The target was a THUMP domain-containing protein.

Target sequence: EVIMGYQGEMSLKGLNRNQFESTMMKILRYRLKTVGKFRVYCTQSTFYMEPEEDDIDMDLAFERVSKVFGLAALSRAVVCEKDFDTICQTAEDYLGDSLHGIKTFKVEARRSDKTFPMTSPELMRELGAYLLGRHNYLRVDVKNPQFKVIVEIRDYGAYIHGPKIPGEGGLPVGTSGR

Starting antibody Fv, numbered sequentially along each chain: VH: DVQLQESGPSLVKPSQTLSLTCSVTGDIMFRHRMSWIRKFPGNRLEYMGYVNPFGKTDYNPSLKSRISITRDTSKNQYYLDLNSVTTEDTATYYCANRPLKYWGQGTLVTVSA VL: DIVLTQSPATLSVTPGNSVSLSCRASQSVKFFLHWYQQKSHESPRLLIKFIKKRLSGIPSRFSGSGSGTDFTLSINSVETEDFGMYFCQQVYPPNLTFGGGTKLEIK

Modelled complex:
Amino acid sequence: EVIMGYQGEMSLKGLNRNQFESTMMKILRYRLKTVGKFRVYCTQSTFYMEPEEDDIDMDLAFERVSKVFGLAALSRAVVCEKDFDTICQTAEDYLGDSLHGIKTFKVEARRSDKTFPMTSPELMRELGAYLLGRHNYLRVDVKNPQFKVIVEIRDYGAYIHGPKIPGEGGLPVGTSGR
Amino acid sequence: DVQLQESGPSLVKPSQTLSLTCSVTGDIMFRHRMSWIRKFPGNRLEYMGYVNPFGKTDYNPSLKSRISITRDTSKNQYYLDLNSVTTEDTATYYCANRPLKYWGQGTLVTVSA
Amino acid sequence: DIVLTQSPATLSVTPGNSVSLSCRASQSVKFFLHWYQQKSHESPRLLIKFIKKRLSGIPSRFSGSGSGTDFTLSINSVETEDFGMYFCQQVYPPNLTFGGGTKLEIK
Repeated sequence: EVIMGYQGEMSLKGLNRNQFESTMMKILRYRLKTVGKFRVYCTQSTFYMEPEEDDIDMDLAFERVSKVFGLAALSRAVVCEKDFDTICQTAEDYLGDSLHGIKTFKVEARRSDKTFPMTSPELMRELGAYLLGRHNYLRVDVKNPQFKVIVEIRDYGAYIHGPKIPGEGGLPVGTSGR
Repeated sequence: DVQLQESGPSLVKPSQTLSLTCSVTGDIMFRHRMSWIRKFPGNRLEYMGYVNPFGKTDYNPSLKSRISITRDTSKNQYYLDLNSVTTEDTATYYCANRPLKYWGQGTLVTVSA
Repeated sequence: DIVLTQSPATLSVTPGNSVSLSCRASQSVKFFLHWYQQKSHESPRLLIKFIKKRLSGIPSRFSGSGSGTDFTLSINSVETEDFGMYFCQQVYPPNLTFGGGTKLEIK
């Protein structure tokens, strides 16, 4: 399981991006050090906070970093191989309990790695069909789903998560004096 | 690549508990379900169940009352316990994952008085 | 429970000829069907996922087709290394089941 922090699009010019990202990573590492050992890095405007130990309290970790200014949104995700069979099982294993007790859902897929052999519509349709087989009480509602299952196909893996949680936004301490 | 290997006793008496271990070695970049499958004499395969990366299990309904699949993530080991065995439980037992791309070599367990 | 019926139980073929192996489901499994090969004294080997998607390293002479309840594994120009057992598997939730298998043997 990994925590993903997303940058807003309107906050930085190119000269300030490296400083912002470096400062954000220092703040995130500081907030997380009381919870456990984490690898913190940033690529393509996404901060990744990966646990380096077993038995880390990820609920506490998420709470701590959700209060950091500078993030537009956050999610808790699992990462798996970019293989459709594996994506199906991982989505059920991670999000299946979140689908219990609701009536409608939607699968969303995003592909920053264009080499993945399924298009986003194919991935959405076929993962949706798999989850409906596991959860026959559900319907797809593309407009107002009660829950979104999100798959992001990236260079490093397939990231599977529920709806993003809005972050605090703003500028973190130490960047505003610029 | 991942390598899987089953281990445990090759002979179990009726009414006892069959206990097997699946040891995992190699590149374990992503955690996956670990499934157990058995092959009976006569070449019939039966999917027994799995434990997922979050510790949750799902069992074949026909085995639900007697099966337990567990794990020790610190040792990269997975365990199968099948209670109250009969001679009909004689089979070759496999562990498999990703989903069923990687299989262990299998271990023959004979249930006999 | 979904029952997968494979036919024929045994298929004898001369190398170089082509064969088709049948798998029929008792109810629709949509596209959630896989094919495995198992040679003597080996573990099962996954050949094809989701009716027709060959895994890397599987020769192009293997192909899958079908939909819903009727599925076929085809082997064009059988080679001596292809003899062994072939199983279909359905993975449509909630239960996973295997077919009874087809033995491919030399004629």

All structures and binding outcomes described here were predicted by computation, and none was measured.

The first trial paired heavy-chain P53G with light-chain F32I and amounted to a large downgrade in predicted binding. Light-chain Phe32 had rested against target Tyr130, while heavy-chain Pro53 only grazed target Asp93. The variant could not be placed reliably on the target. Either the loss of aromatic packing or a loop loosened by glycine may have been responsible.

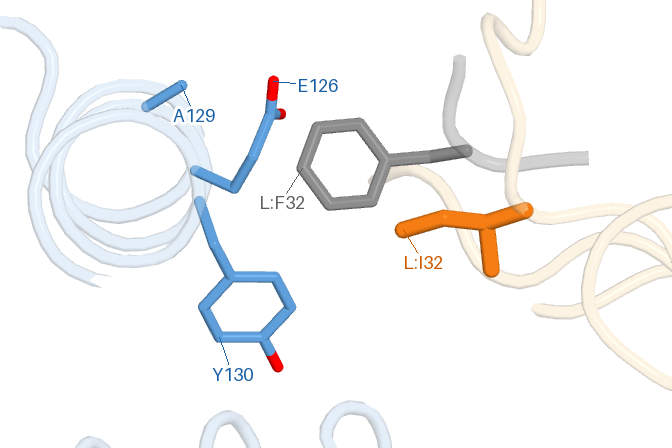
Light-chain F32I is shown with the old side chain in gray, the new one in orange, and target Glu126, Ala129 and Tyr130 in blue. In every panel, a dashed line is a polar contact in that particular model; the description keeps to bonds found in a majority of the models.

Carrying heavy-chain R31W, P53E and F54A with light-chain P93T, the binder was predicted to be severely impaired relative to the current lead, still the starting design. Heavy-chain Phe54 had covered target Val78, Asp93 and Tyr94, and light-chain Pro93 had met target Tyr130, Gly133 and Arg134. No dependable complex emerged, but alanine would have removed much of the first patch, and glutamate may have been repelled by target Asp93.

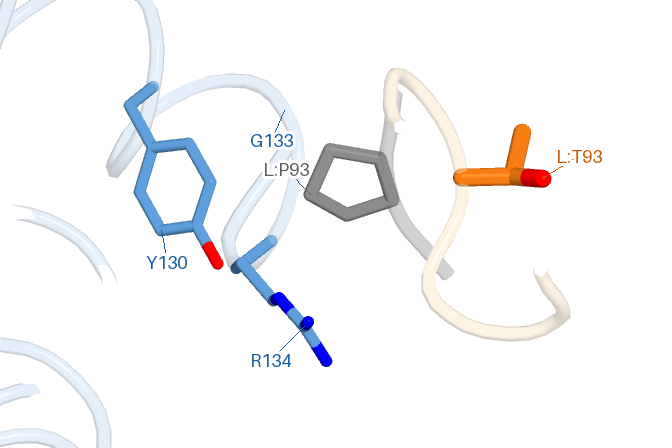
Light-chain P93T is overlaid on the earlier pose beside target Tyr130, Gly133 and Arg134.

As a result of heavy-chain P99A and K101R with light-chain V91I, predicted affinity was lost. Heavy-chain Ala99 kept the proline's contact with target Asp85 but not with Gln89, and the other swapped residues scarcely engaged the target. Light-chain Tyr92 left target Gly133, although heavy-chain Tyr50 gained a hydrogen bond to target Arg134 and heavy-chain Pro53 settled against target Asp93. These mixed changes pointed to no single cause.

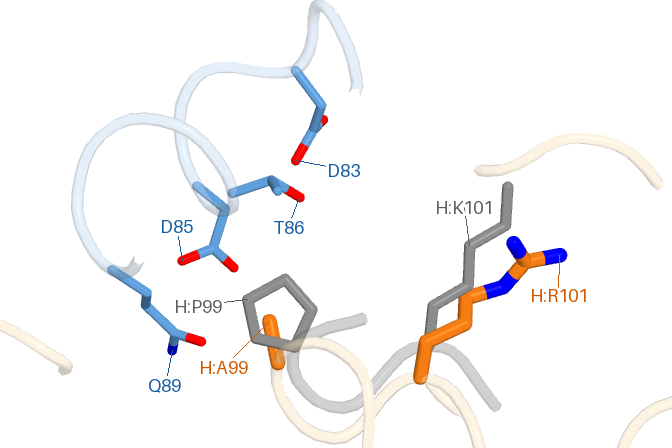
Heavy-chain P99A and K101R are shown with target Asp83, Asp85, Thr86 and Gln89.

For modelled binding, heavy-chain R33H with light-chain K49R and F50R was strongly detrimental. Heavy-chain Arg33 had formed a salt bridge with target Asp93, light-chain Lys49 had paired with target Asp83 and Asp85, and light-chain Phe50 had lain against target Phe84 and Asp85. The variant's position was uncertain. A short, mostly neutral histidine would poorly replace the first bridge, and arginine may not have reproduced the aromatic packing, even beside acidic residues.

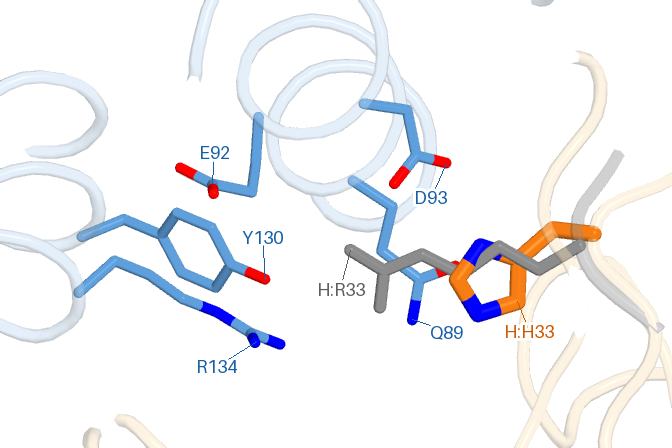
Heavy-chain R33H is overlaid on the earlier pose near target Gln89, Glu92 and Asp93.

Heavy-chain F30L, N52D and P99N with light-chain F32L represented a steep downgrade in expected binding. The leucines removed two rings, that of heavy-chain Phe30 from target Val79, Cys80 and Glu81, and that of light-chain Phe32 from target Tyr130. Heavy-chain Asn52 had touched target Asp93, so an aspartate there probably introduced repulsion, though there was no trustworthy arrangement to inspect.

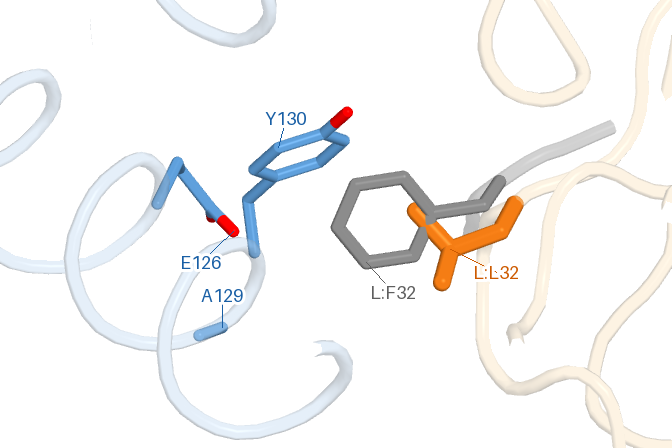
Light-chain F32L is superimposed on the earlier pose with target Glu126, Ala129 and Tyr130.

With heavy-chain Y50W and K56L and light-chain F31Y and F32Y, the binder was greatly impaired in computed binding and had no clear placement. Leucine could not preserve the salt bridge from heavy-chain Lys56 to target Asp97. The light-chain phenylalanines had between them contacted target Phe84, Glu126 and Tyr130, where added hydroxyl groups may have been hard to accommodate.

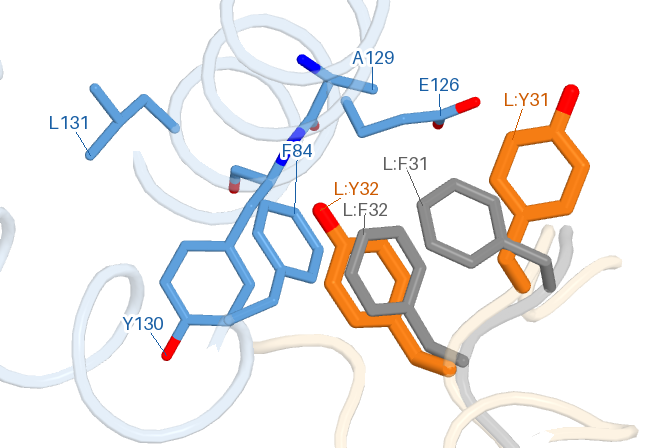
Light-chain F31Y and F32Y are overlaid on the earlier pose near target Phe84, Glu126 and Tyr130.

Following heavy-chain N52S and P99G, predicted affinity fell. Heavy-chain Ser52 still touched target Asp93, but heavy-chain Gly99 only brushed target Asp85 and Gln89, against which proline had packed. Light-chain His34 also lost its hydrogen bond to target Asp85. Removing the side chain altogether plausibly loosened the fit around this aspartate, and the starting design remained the current lead.

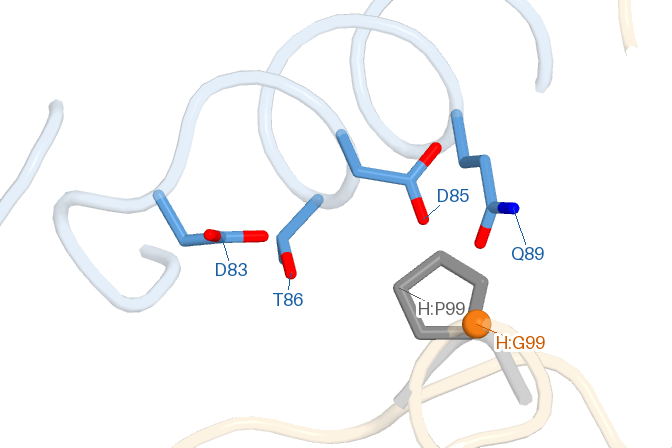
Heavy-chain P99G is shown beside target Asp83, Asp85, Thr86 and Gln89.

As far as predicted binding went, heavy-chain M34Q, P99A and K101R with light-chain Y92F were beneficial, and the variant became the current lead. Light-chain Phe92 lay against target Ala129, whereas the tyrosine had met Gly133. Heavy-chain Ala99 retained contact with target Asp85, and heavy-chain positions 34 and 101 made no consistent contact before or after. Because P99A and K101R had also appeared in the unfavorable third trial, the difference presumably lay in the accompanying swaps, although none was isolated.

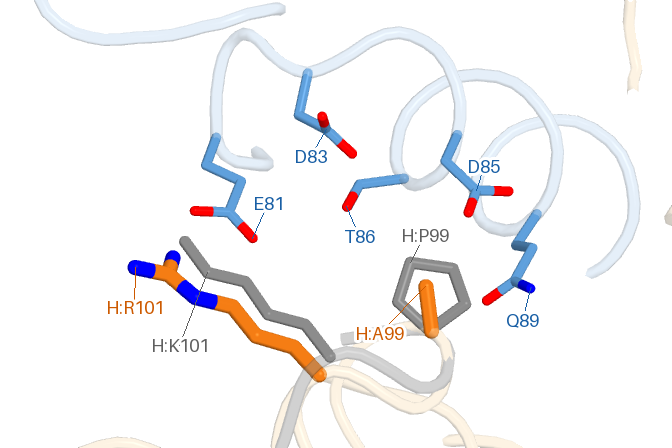
Heavy-chain P99A and K101R are shown near target Glu81, Asp83, Asp85 and Gln89.

Light-chain V91I and P93G constituted an upgrade in modelled binding, and both were carried forward. The valine had only skimmed the target, while the proline had packed against target Tyr130, Gly133 and Arg134. Afterwards, the backbone of light-chain Ile91, Phe92 and Gly93 hydrogen-bonded to target Arg134, which gave up its salt bridge with heavy-chain Asp58. Light-chain Phe32 also reached target Glu126. Glycine may have freed the loop to turn its carbonyl groups toward the arginine.

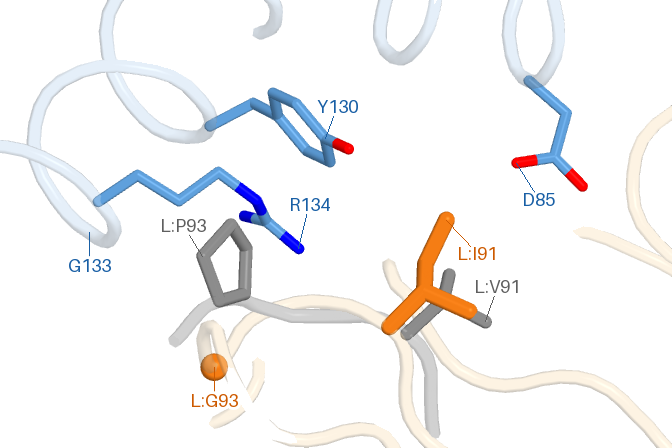
Light-chain V91I and P93G are shown with target Asp85, Tyr130, Gly133 and Arg134.

Bearing heavy-chain R33L and Y50F with light-chain F92P, the binder was predicted to be far weaker than the current lead, and its orientation was unresolved. Leucine lacked the charge with which heavy-chain Arg33 had engaged target Asp93. Light-chain Phe92 had contacted target Ala129 and bonded through its backbone to target Arg134, an arrangement that proline could have distorted.

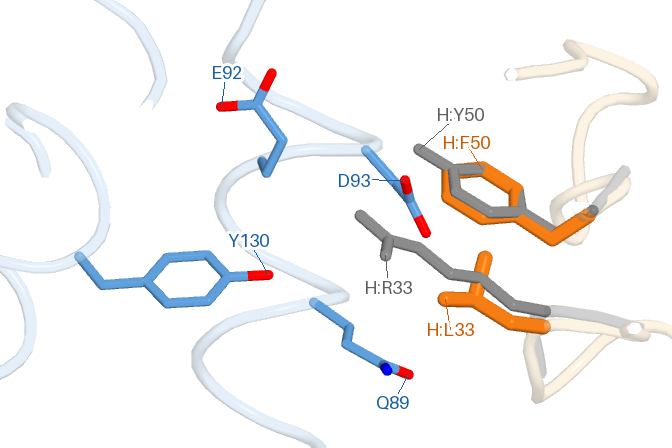
Heavy-chain R33L and Y50F are superimposed on the earlier pose with target Gln89, Asp93 and Tyr130.

As a result of heavy-chain F30K and R33H, much of the expected affinity was lost. In the current lead, heavy-chain Phe30 spanned target Val79, Cys80, Glu81 and Tyr156, a surface probably better covered by a ring than by a flexible, charged lysine. Histidine again replaced the arginine that bridged to target Asp93. The new contacts could not be established.

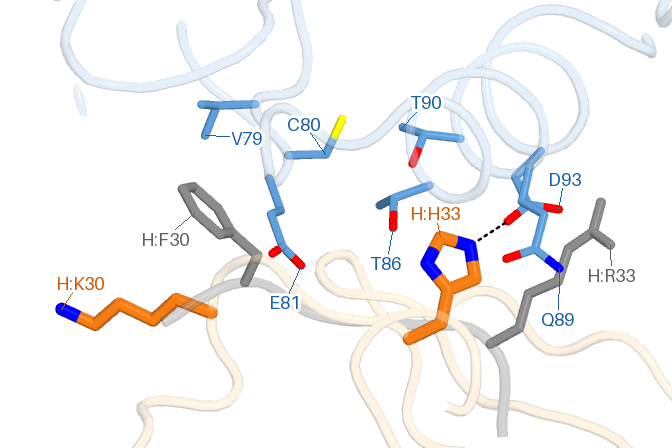
Heavy-chain F30K and R33H are shown with target Val79, Cys80, Glu81, Gln89 and Asp93.

In terms of computed binding, light-chain F32L, P94I and L96F were highly detrimental. Light-chain Leu32 reached only target Tyr130, whereas phenylalanine had also covered Phe84 and Glu126. Light-chain Lys30 lost its salt bridge to target Glu126 and its contact with Ala129, and heavy-chain Ala99 parted from target Asp85. Light-chain Ile94 made no lasting contact, and new packing of light-chain Phe96 against target Arg134 evidently did not compensate.

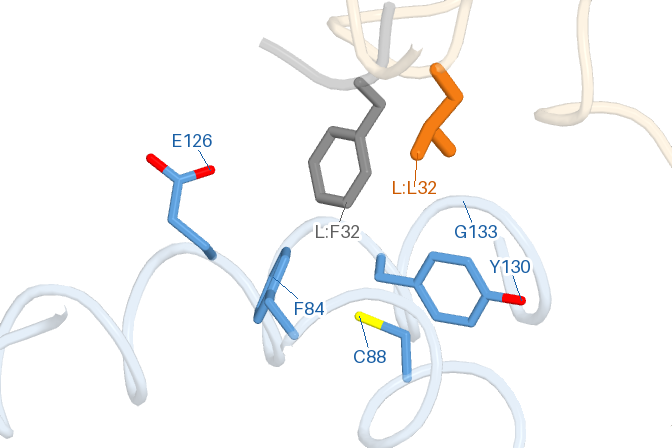
Light-chain F32L is shown among target Phe84, Glu126 and Tyr130.

Heavy-chain M29K and D58S with light-chain F31I were an upgrade in predicted binding and entered the current lead. Heavy-chain Lys29 kept the methionine's packing against target Tyr156 and added a hydrogen bond to that residue's backbone, a plausible source of the gain. Heavy-chain Asp58 had already lost its partner, so serine probably cost little. Light-chain Ile31 held target Glu126 but not Phe84, and light-chain Phe92 shifted from target Ala129 to Gly133. The improvement came even though light-chain Lys30 and Phe32 lost their interactions with target Glu126.

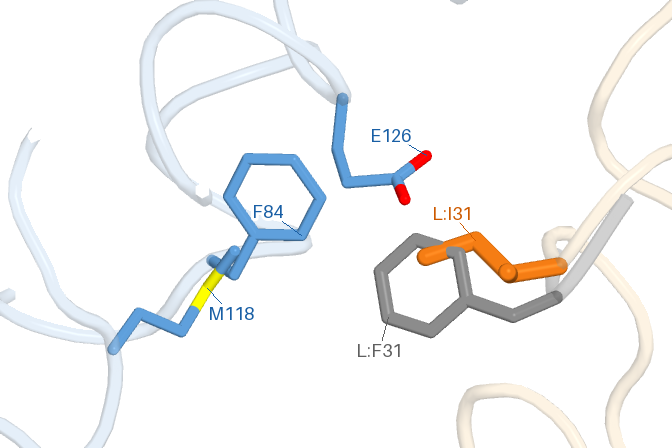
Light-chain F31I is shown with target Phe84, Met118 and Glu126.

Carrying heavy-chain R33S and light-chain K30L, the binder was severely impaired in modelled binding relative to the current lead. Heavy-chain Ser33 offered target Asp93 a hydrogen bond in place of a salt bridge, and light-chain Leu30 hardly reached target Ala129, where lysine had packed. Heavy-chain Asn52 and Phe54 lost interactions with target Asp93, as did heavy-chain Arg98 with target Glu81. New polar contacts from heavy-chain Arg31, His32 and Tyr50 apparently could not offset this disruption.

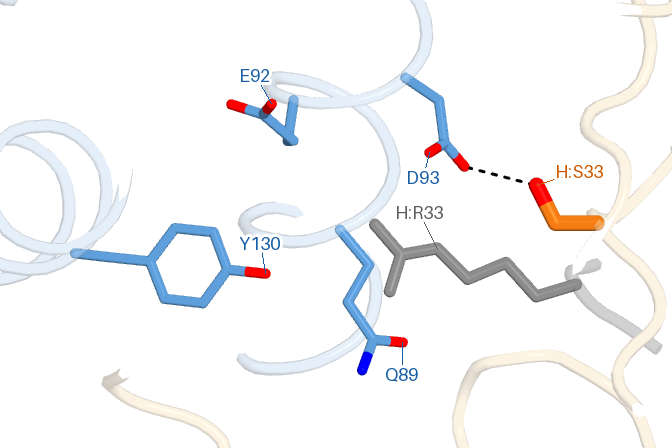
Heavy-chain R33S is shown beside target Gln89, Glu92, Asp93 and Tyr130.

The best design overall came from the thirteenth trial and was predicted to bind far better than the start. It carried heavy-chain M29K, M34Q, D58S, P99A and K101R, and light-chain F31I, V91I, Y92F and P93G.

Final sequence: VH: DVQLQESGPSLVKPSQTLSLTCSVTGDIKFRHRQSWIRKFPGNRLEYMGYVNPFGKTSYNPSLKSRISITRDTSKNQYYLDLNSVTTEDTATYYCANRALRYWGQGTLVTVSA VL: DIVLTQSPATLSVTPGNSVSLSCRASQSVKIFLHWYQQKSHESPRLLIKFIKKRLSGIPSRFSGSGSGTDFTLSINSVETEDFGMYFCQQIFGPNLTFGGGTKLEIK

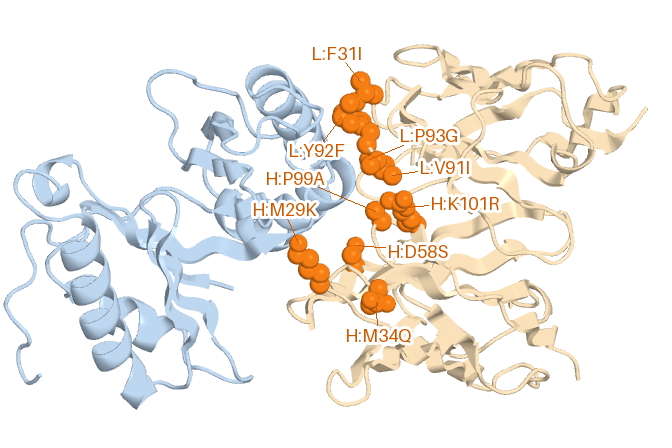
The whole final complex is shown with the target in pale blue, the binder in pale orange, and side chains that differ from the start as orange spheres.

Taken together, the predictions favored positive charges facing the target's acidic residues: heavy-chain Arg33, Lys56 and Arg98 opposite target Asp93, Asp97 and Glu81, respectively, and light-chain Lys49 opposite target Asp83. Aromatic packing came from heavy-chain Phe30 near target Val79 and Tyr156, heavy-chain Phe54 near target Val78 and Tyr94, and light-chain Phe32 and Phe50 around target Phe84. The preferred hydrogen bonds ran from heavy-chain Asn52 to target Asp93, from light-chain His34 to target Asp85, from heavy-chain Lys29 to the backbone of target Tyr156, and from the glycine-containing backbone of light-chain residues 91 to 93 to target Arg134.

The predictions argued most consistently against replacing heavy-chain Arg33 or light-chain Phe32, since every variant that did so fared far worse. They also disfavored removing the ring at heavy-chain position 30 and placing glycine at heavy-chain position 99, where alanine was tolerated. Because swaps were always made in groups, each of these preferences remained an inference.